Q: The target is a DUF1858 domain-containing protein from Bacillota: MAYTMDTTMGDILSNPEAVKVLDELMPGASTNPMMKMAKGFSLGKISKTPAAKVSVDQVQQLIDALNAKLG

The starting antibody Fv, numbered sequentially along each chain, is: VH: QVQLVQSGAEVKKPGASVKVSCKASGYTSGPVIDHWVRQAPGQGLEWMGRIIEAFDDRKYAPRLQDRVTMTRDTSTSTVYMELSSLRSEDTAVYYCARTNLGWTKYEKESEYWGQGTTVTVSS VL: DVVMTQSPLSLPVTLGQPASISCKSSQSLLDDDGEEMLNWFQQRPGQSPRRLIYKASNRASGVPDRFSGSGSGTDFTLKISRVEAEDVGVYYCMQSVQLPHTFGQGTRLEIK

Structure prediction before any mutation:
Amino acid sequence: MAYTMDTTMGDILSNPEAVKVLDELMPGASTNPMMKMAKGFSLGKISKTPAAKVSVDQVQQLIDALNAKLG
Amino acid sequence: QVQLVQSGAEVKKPGASVKVSCKASGYTSGPVIDHWVRQAPGQGLEWMGRIIEAFDDRKYAPRLQDRVTMTRDTSTSTVYMELSSLRSEDTAVYYCARTNLGWTKYEKESEYWGQGTTVTVSS
Amino acid sequence: DVVMTQSPLSLPVTLGQPASISCKSSQSLLDDDGEEMLNWFQQRPGQSPRRLIYKASNRASGVPDRFSGSGSGTDFTLKISRVEAEDVGVYYCMQSVQLPHTFGQGTRLEIK
Repeated sequence: MAYTMDTTMGDILSNPEAVKVLDELMPGASTNPMMKMAKGFSLGKISKTPAAKVSVDQVQQLIDALNAKLG
Repeated sequence: QVQLVQSGAEVKKPGASVKVSCKASGYTSGPVIDHWVRQAPGQGLEWMGRIIEAFDDRKYAPRLQDRVTMTRDTSTSTVYMELSSLRSEDTAVYYCARTNLGWTKYEKESEYWGQGTTVTVSS
Repeated sequence: DVVMTQSPLSLPVTLGQPASISCKSSQSLLDDDGEEMLNWFQQRPGQSPRRLIYKASNRASGVPDRFSGSGSGTDFTLKISRVEAEDVGVYYCMQSVQLPHTFGQGTRLEIK
């Protein structure tokens, strides 16, 4: 199914194949305490949160990669 | 070394509200979660809610959620807990606590507690 | 809500001897990251609580190594290898796998 800005970090972290894509694009992200704490938040909200240090462009790149590989 | 200093004791009548402050000082490294926990006289601990600092996300215990509000003032490093429609069973010591998770999985978590604020609700 | 049940509720111990406290949960505390979300707290007389153990077995910063936690699923144990006078107080377990977080009823440790 499609990944979007409404996909939660928890949806990604619970899927081992999605975790591989995440860690390839953002090394160490799947074990980063900030990302684990963000499990209940959408990728869109995370991209708008300065403390998370993830841009809208990076989140869109992740979404595109997830859809290409798993979609 | 983080210190959490809470506001002073309060005596309230039933039906009133109370707002307890918790000022943080000292250096923190990594993500922070602020909690509120209370303890009625001679009893155990009850979790009231928490704020995740980075996301300004608030969650409250369901049995309190209609009466509790937690807020944060980043400019003063202070968190607040307000409990409305007070009842005698709200008489307790109210604690703030802060969990610091570290920036990497290899860092140990730290947790700091305020000194407690006694709130007495009596007619 | 997850119910946390501690035993014993009162634990008299001779100085220098080991102590063990049990905590059982009404459901598994294993989260989707494979971590056991069980915490142990100490509250000395007249003081605020202090977290001793997080994620079942990790000692919090500054906690002496005579404290250890173990367990999985629904059964957890806090051990003190050699009780010291400063260990007097009430010990609470708490689950943090789901909201609301819930505490056990406490175990009062005394020196006999």

A: All structures and outcomes here come from computed predictions of the interface, not from measurements.

Q: Does heavy P31M + light D32P weaken the binder's hold on the target?

A: Yes, the predicted hold is far weaker. Heavy Pro31 in CDR-H1 rests against target Met34 and Met37, while light Asp32 in CDR-L1 grazes target Lys39. The variant cannot be placed reliably, and neither mutation can be blamed alone.

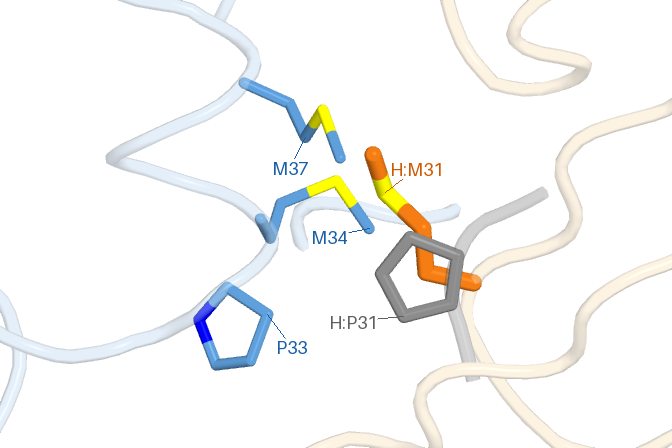
Heavy P31M, with the old side chain gray, the new one orange, and target Pro33, Met34 and Met37 blue. Dashes in these pictures mark polar contacts in a single prediction; the discussion ignores those that don't recur across predictions.

Q: Is complex formation favored or disfavored by heavy F55K?

A: Strongly disfavored, in the prediction. Heavy Phe55 in CDR-H2 lies against target Met34, Ala38, Phe41 and Thr49. With lysine no dependable complex emerges, probably because a charge suits this largely hydrophobic patch poorly.

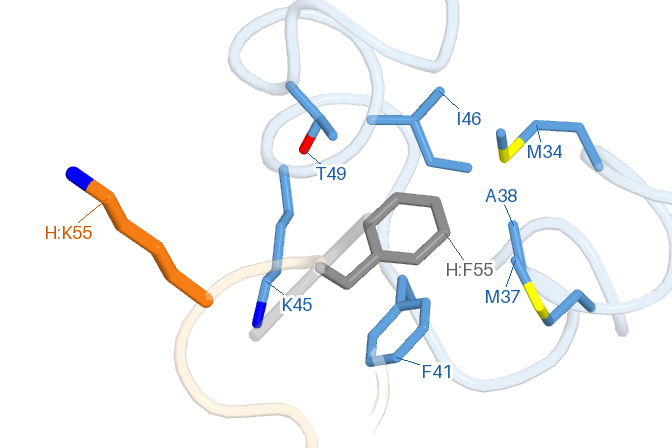
Heavy F55K overlaid on the earlier pose, near target Met34, Ala38, Phe41 and Thr49.

Q: Is heavy L101K+W103E bad news for binding?

A: No, predicted binding rises, and both CDR-H3 mutations carry forward. Heavy Lys101 keeps leucine's contact with target Met37 but loses target Pro33, which heavy Pro31 picks up. Heavy Trp103 only skims target Asn32, Pro33 and Met34; glutamate skims the first two and target Lys53. That opposite charge may help, though the mutations' effects cannot be separated.

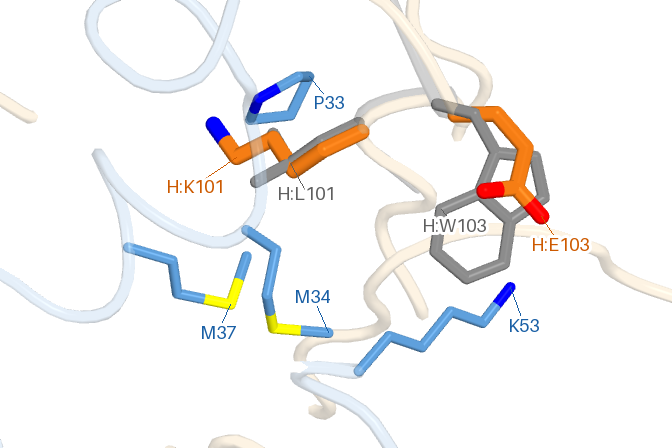
Heavy L101K+W103E with target Pro33, Met34, Met37 and Lys53.

Q: Does heavy P31I loosen the hold?

A: Yes, the modelled hold is far weaker than in the best design so far. Isoleucine meets target Pro33, Met34 and Met37 as proline does, but heavy Ile52 loses target Phe41. A larger, branched side chain may disturb the neighboring fit.

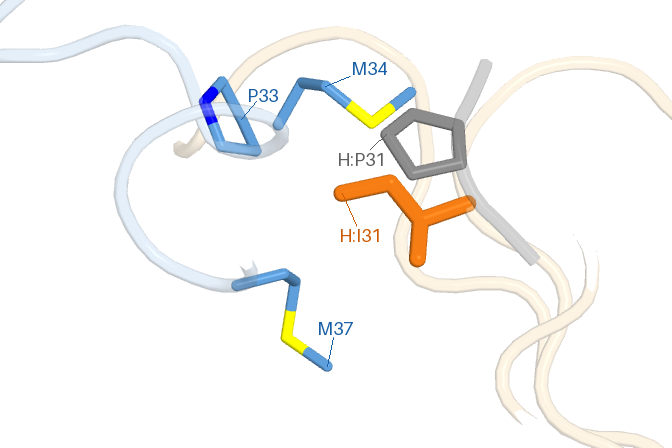
Heavy P31I with target Pro33, Met34 and Met37.

Q: Does heavy P31A+I52L+R58T favor or disfavor the complex?

A: Neither; the prediction is about the same, so nothing is kept. Heavy Ala31 and Leu52 preserve their positions' contacts, and heavy position 58 has no steady partner either way. Heavy Lys105 gains a backbone hydrogen bond to target Thr31, while heavy Phe55 loses target Ile46, so gains and losses may cancel.

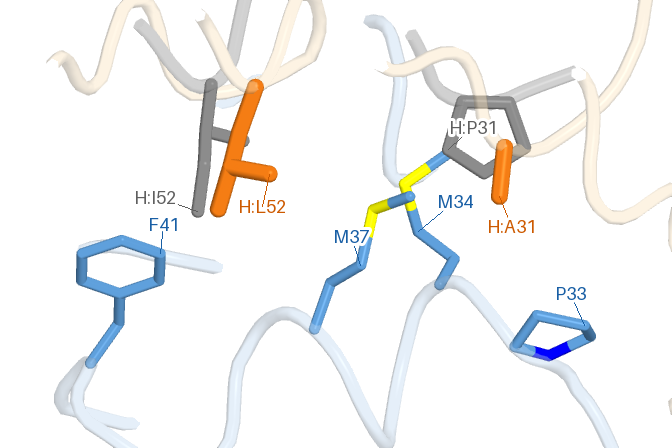
Heavy P31A+I52L with target Pro33, Met34, Met37 and Phe41.

Q: Does binding suffer with heavy P31N+K105D + light D31S?

A: Yes, predicted binding falls. Heavy Asp105 adds a salt bridge to target Lys36 and a backbone hydrogen bond to target Thr31. However, heavy position 31 loses target Pro33, and heavy Ile52 loses target Met37 and Phe41. Light position 31 has no steady contact before or after. The lost packing may outweigh the polar gains.

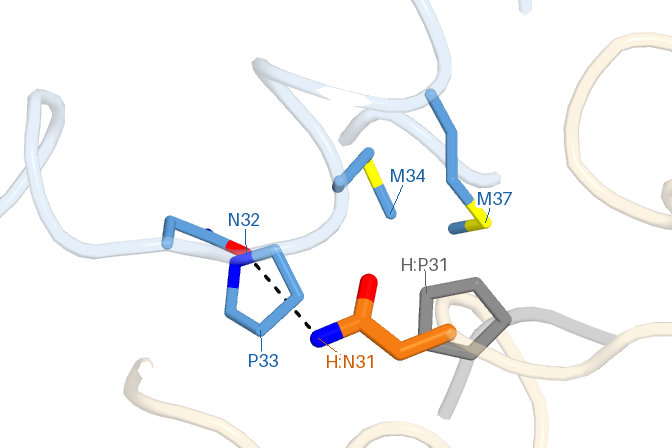
Heavy P31N with target Asn32, Pro33, Met34 and Met37.

Q: Is the hold reduced by heavy D57I?

A: Yes, the computed hold drops sharply. Heavy Asp57 in CDR-H2 leans on target Phe41. Isoleucine might seem a natural partner for that ring, yet the variant has no reliable placement. Aspartate's shape or polarity may support the loop, but the contacts do not settle it.

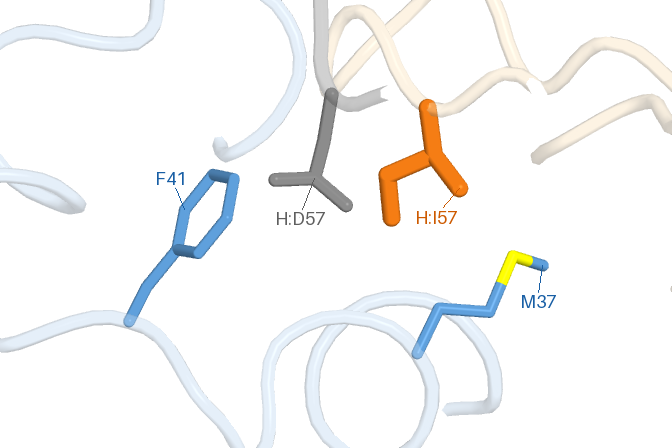
Heavy D57I with target Met37 and Phe41.

Q: Is the complex favored or disfavored by heavy A54W+E103G+K105Q?

A: Heavily disfavored, as modelled. Heavy Ala54 sits against target Met34, heavy Lys105 meets target Thr31, and heavy Glu103 is peripheral. The variant finds no convincing arrangement. Tryptophan may be too bulky for alanine's place, though the other mutations could contribute.

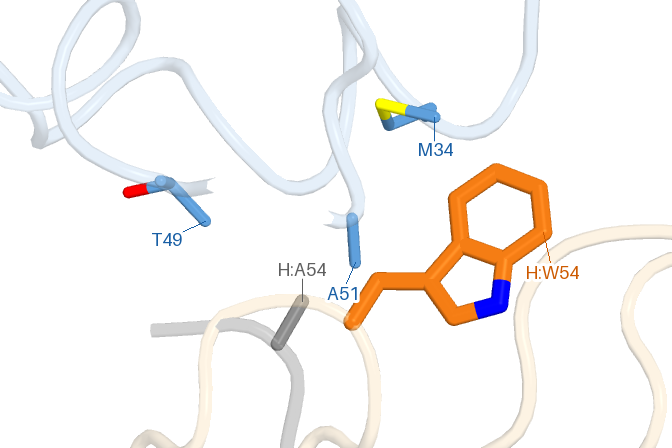
Heavy A54W with target Met34, Thr49 and Ala51.

Q: Is heavy A54T alone bad for binding?

A: Yes, binding is expected to suffer. Threonine keeps target Met34 and adds target Ala51 and Ala52, but heavy Ile52 loses target Phe41 and heavy Phe55 loses target Ile46. Even modest extra bulk seems to shift the rest of CDR-H2.

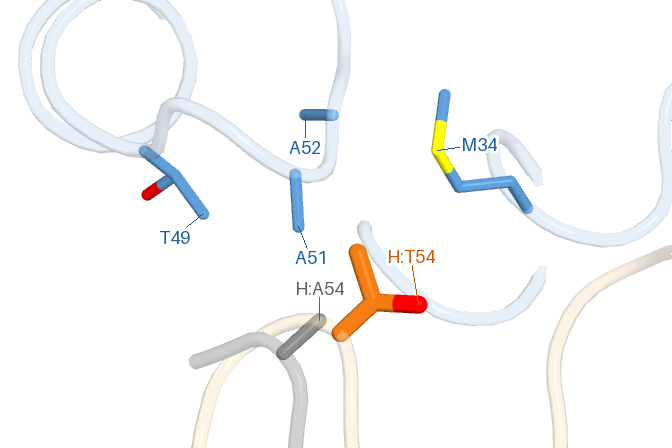
Heavy A54T with target Met34, Thr49, Ala51 and Ala52.

Q: Does heavy F55R weaken the grip?

A: Yes, the predicted grip is much weaker. In the best design so far, the ring contacts target Met34, Ala38, Phe41, Lys45, Ile46 and Thr49. Arginine, like lysine, leaves the binding position uncertain, again suggesting that a positive side chain cannot replace this nonpolar packing.

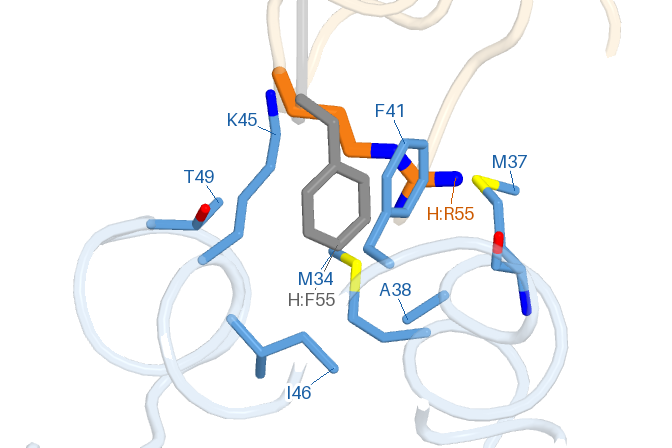
Heavy F55R overlaid on the earlier pose, near target Met34, Ala38, Phe41 and Ile46.

Q: Does heavy A54H+E103Y favor or disfavor complex formation?

A: It strongly disfavors the modelled complex. Rings replace heavy Ala54, beside target Met34, and heavy Glu103, near target Lys53, and no trustworthy structure results. Crowding at heavy position 54 would fit the earlier variants, but is not isolated here.

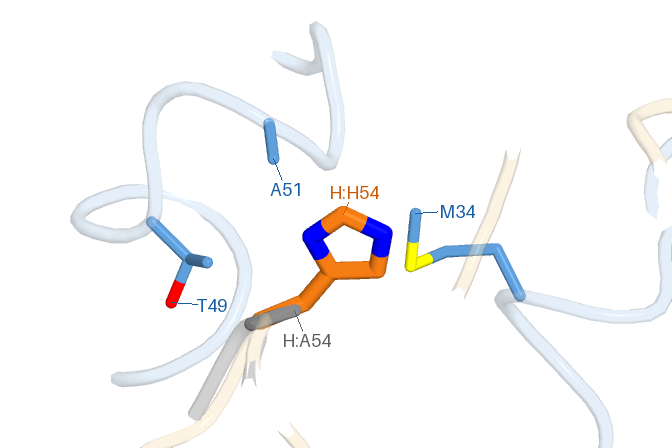
Heavy A54H with target Met34, Thr49 and Ala51.

Q: Is heavy E103T+K105Q + light M37R bad news?

A: No, predicted binding is about level, and the mutations are not kept. Heavy Gln105 adds a hydrogen bond to target Thr31, while heavy Thr103 no longer reaches target Lys53. Light position 37 has no steady contact either way, but light Asp33 loses its packing against target Lys36. These edge contacts appear exchangeable.

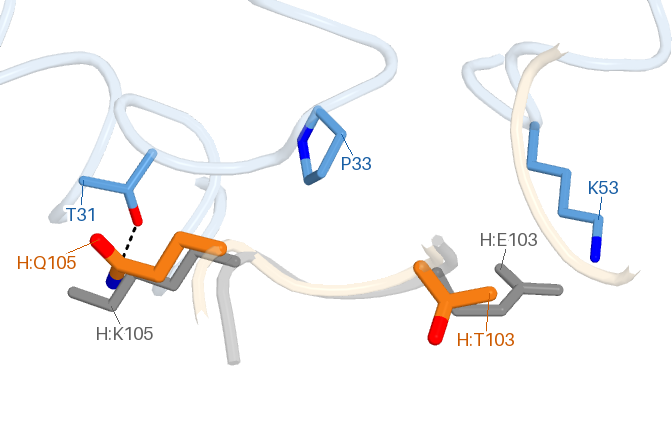
Heavy E103T+K105Q with target Thr31, Pro33 and Lys53.

Q: Does heavy F55I+D57L+K105S reduce the hold?

A: Yes, the computed hold is greatly reduced. Heavy Phe55 and Asp57 both meet target Phe41, and heavy Lys105 meets target Thr31; their replacements cannot be located with confidence. Hydrophobicity alone may not suffice in CDR-H2, although no single mutation is shown to be responsible.

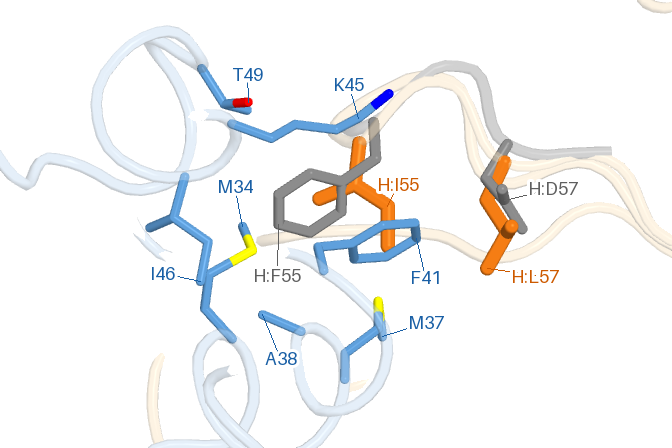
Heavy F55I+D57L overlaid on the earlier pose, near target Met34, Met37, Ala38 and Phe41.

Q: Is complex formation favored or disfavored by heavy I52L+K105V+Y106S?

A: Favored, by prediction, and this becomes the best design so far. Heavy Leu52 keeps target Met37 and Phe41. Heavy Phe55 trades target Ile46 for target Met37, which heavy Lys101 releases. Heavy Val105 only brushes target Thr31 and Pro33, and heavy position 106 still lacks a steady partner. Repacking around target Met37 may help, but no mutation earns the credit alone.

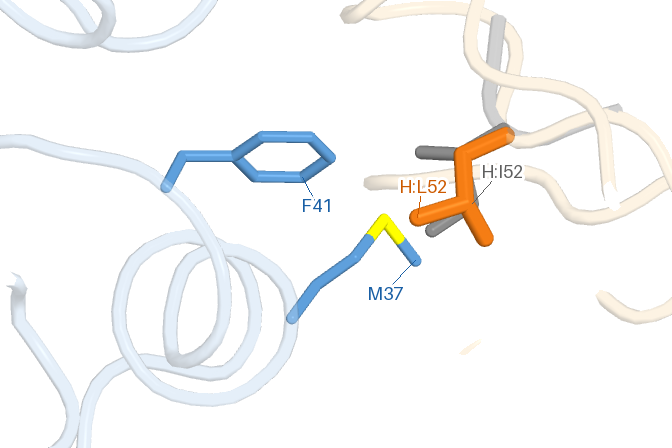
Heavy I52L with target Met37 and Phe41.

Q: Does heavy V32I hurt binding?

A: No, predicted binding rises, and the mutation carries forward. Valine and isoleucine at this CDR-H1 position both only graze target Met37, so the contacts do not explain the gain.

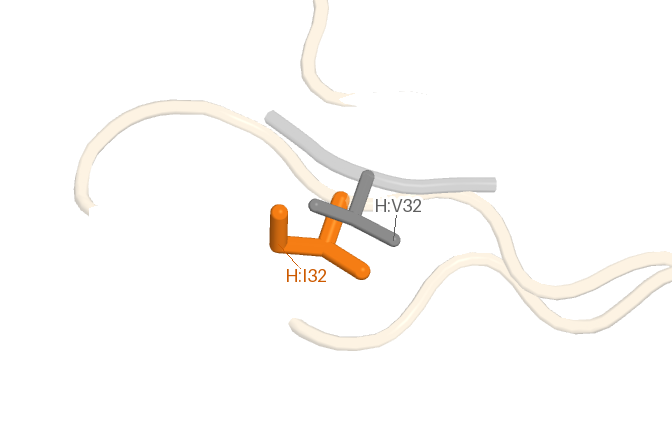
Heavy V32I, with no target residue close enough to be drawn.

Q: Does heavy P31Q+I32T+L52N loosen the hold?

A: Yes, the modelled hold is far looser. Heavy Pro31 and Leu52 together cover target Pro33, Met34, Met37 and Phe41, with heavy Ile32 at the margin. The variant settles into no clear position, plausibly because polar side chains match this nonpolar surface poorly.

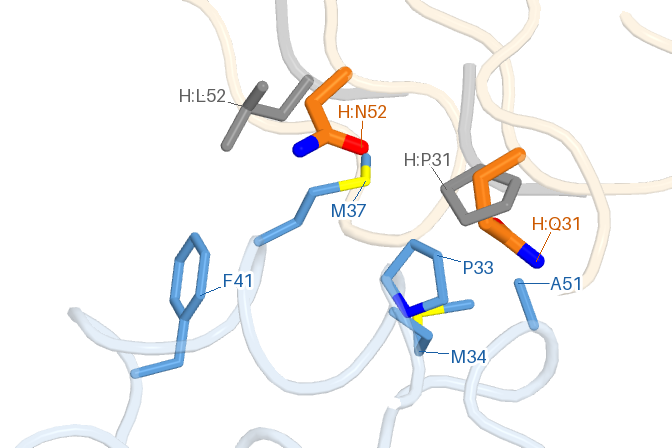
Heavy P31Q+L52N with target Pro33, Met34, Met37 and Phe41.

Q: Does light D32Q favor or disfavor the complex?

A: Neither; predicted formation is about the same, so aspartate stays. In the best design so far, light Asp32 forms a salt bridge with target Lys39, which glutamine merely brushes. Light Asp33 also pairs with that lysine, perhaps making the lost bridge dispensable.

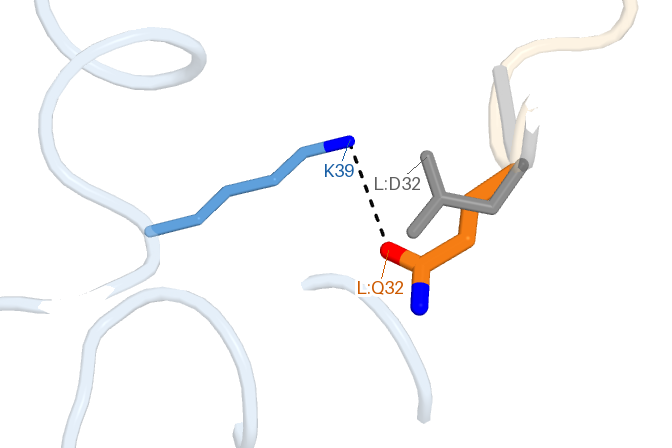
Light D32Q with target Lys39.

Q: Is heavy A54Y+E103H + light D33Y bad news for binding?

A: Yes, predicted binding suffers badly. The mutations enlarge heavy Ala54 beside target Met34 and remove the acids pairing heavy Glu103 with target Lys53 and light Asp33 with target Lys39. No credible complex emerges; crowding and lost charge pairing could both contribute.

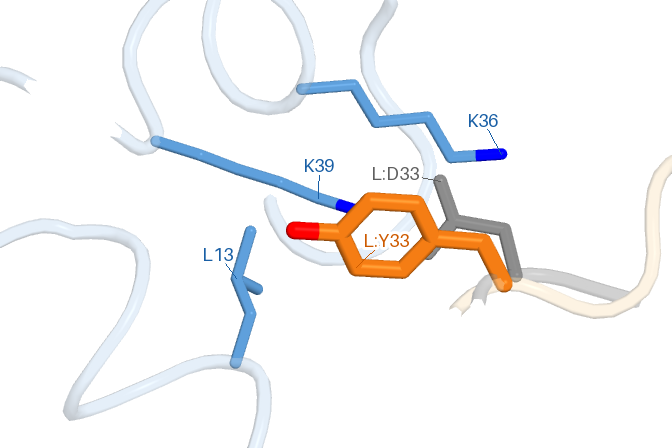
Light D33Y overlaid on the earlier pose, near target Leu13, Lys36 and Lys39.

Q: Which design is best overall?

A: The one carrying heavy V32I+I52L+L101K+W103E+K105V+Y106S, which has a confidently modelled interface and is predicted to be far better than the start: VH: QVQLVQSGAEVKKPGASVKVSCKASGYTSGPIIDHWVRQAPGQGLEWMGRILEAFDDRKYAPRLQDRVTMTRDTSTSTVYMELSSLRSEDTAVYYCARTNKGETVSEKESEYWGQGTTVTVSS VL: DVVMTQSPLSLPVTLGQPASISCKSSQSLLDDDGEEMLNWFQQRPGQSPRRLIYKASNRASGVPDRFSGSGSGTDFTLKISRVEAEDVGVYYCMQSVQLPHTFGQGTRLEIK

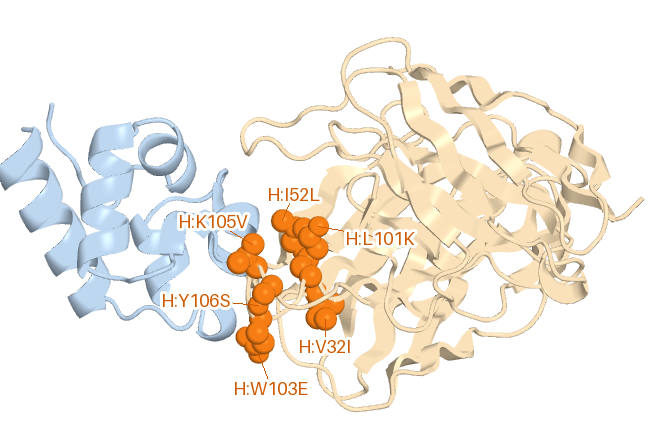
The final complex, target pale blue and binder pale orange, with side chains that differ from the start as orange spheres.

Q: What does this target want from a binder?

A: The predictions favor closely fitted nonpolar cover over target Pro33, Met34, Met37, Ala38 and Phe41. On the heavy chain, that means aromatic Phe55, small Ala54, compact Pro31 and aliphatic Ile33 and Leu52, with Asp57 retained and isoleucine preferred to valine at position 32.

Around that patch, acids meet lysines: light Asp33 contacts target Lys36 and Lys39, and heavy Glu103 pairs with target Lys53. Light position 32 and heavy positions 103 and 105 appear to tolerate some change.

The predictions argue against positive charge at heavy position 55, extra bulk at heavy positions 31 and 54, an aliphatic replacement for heavy Asp57, and new edge contacts that come at the expense of central packing.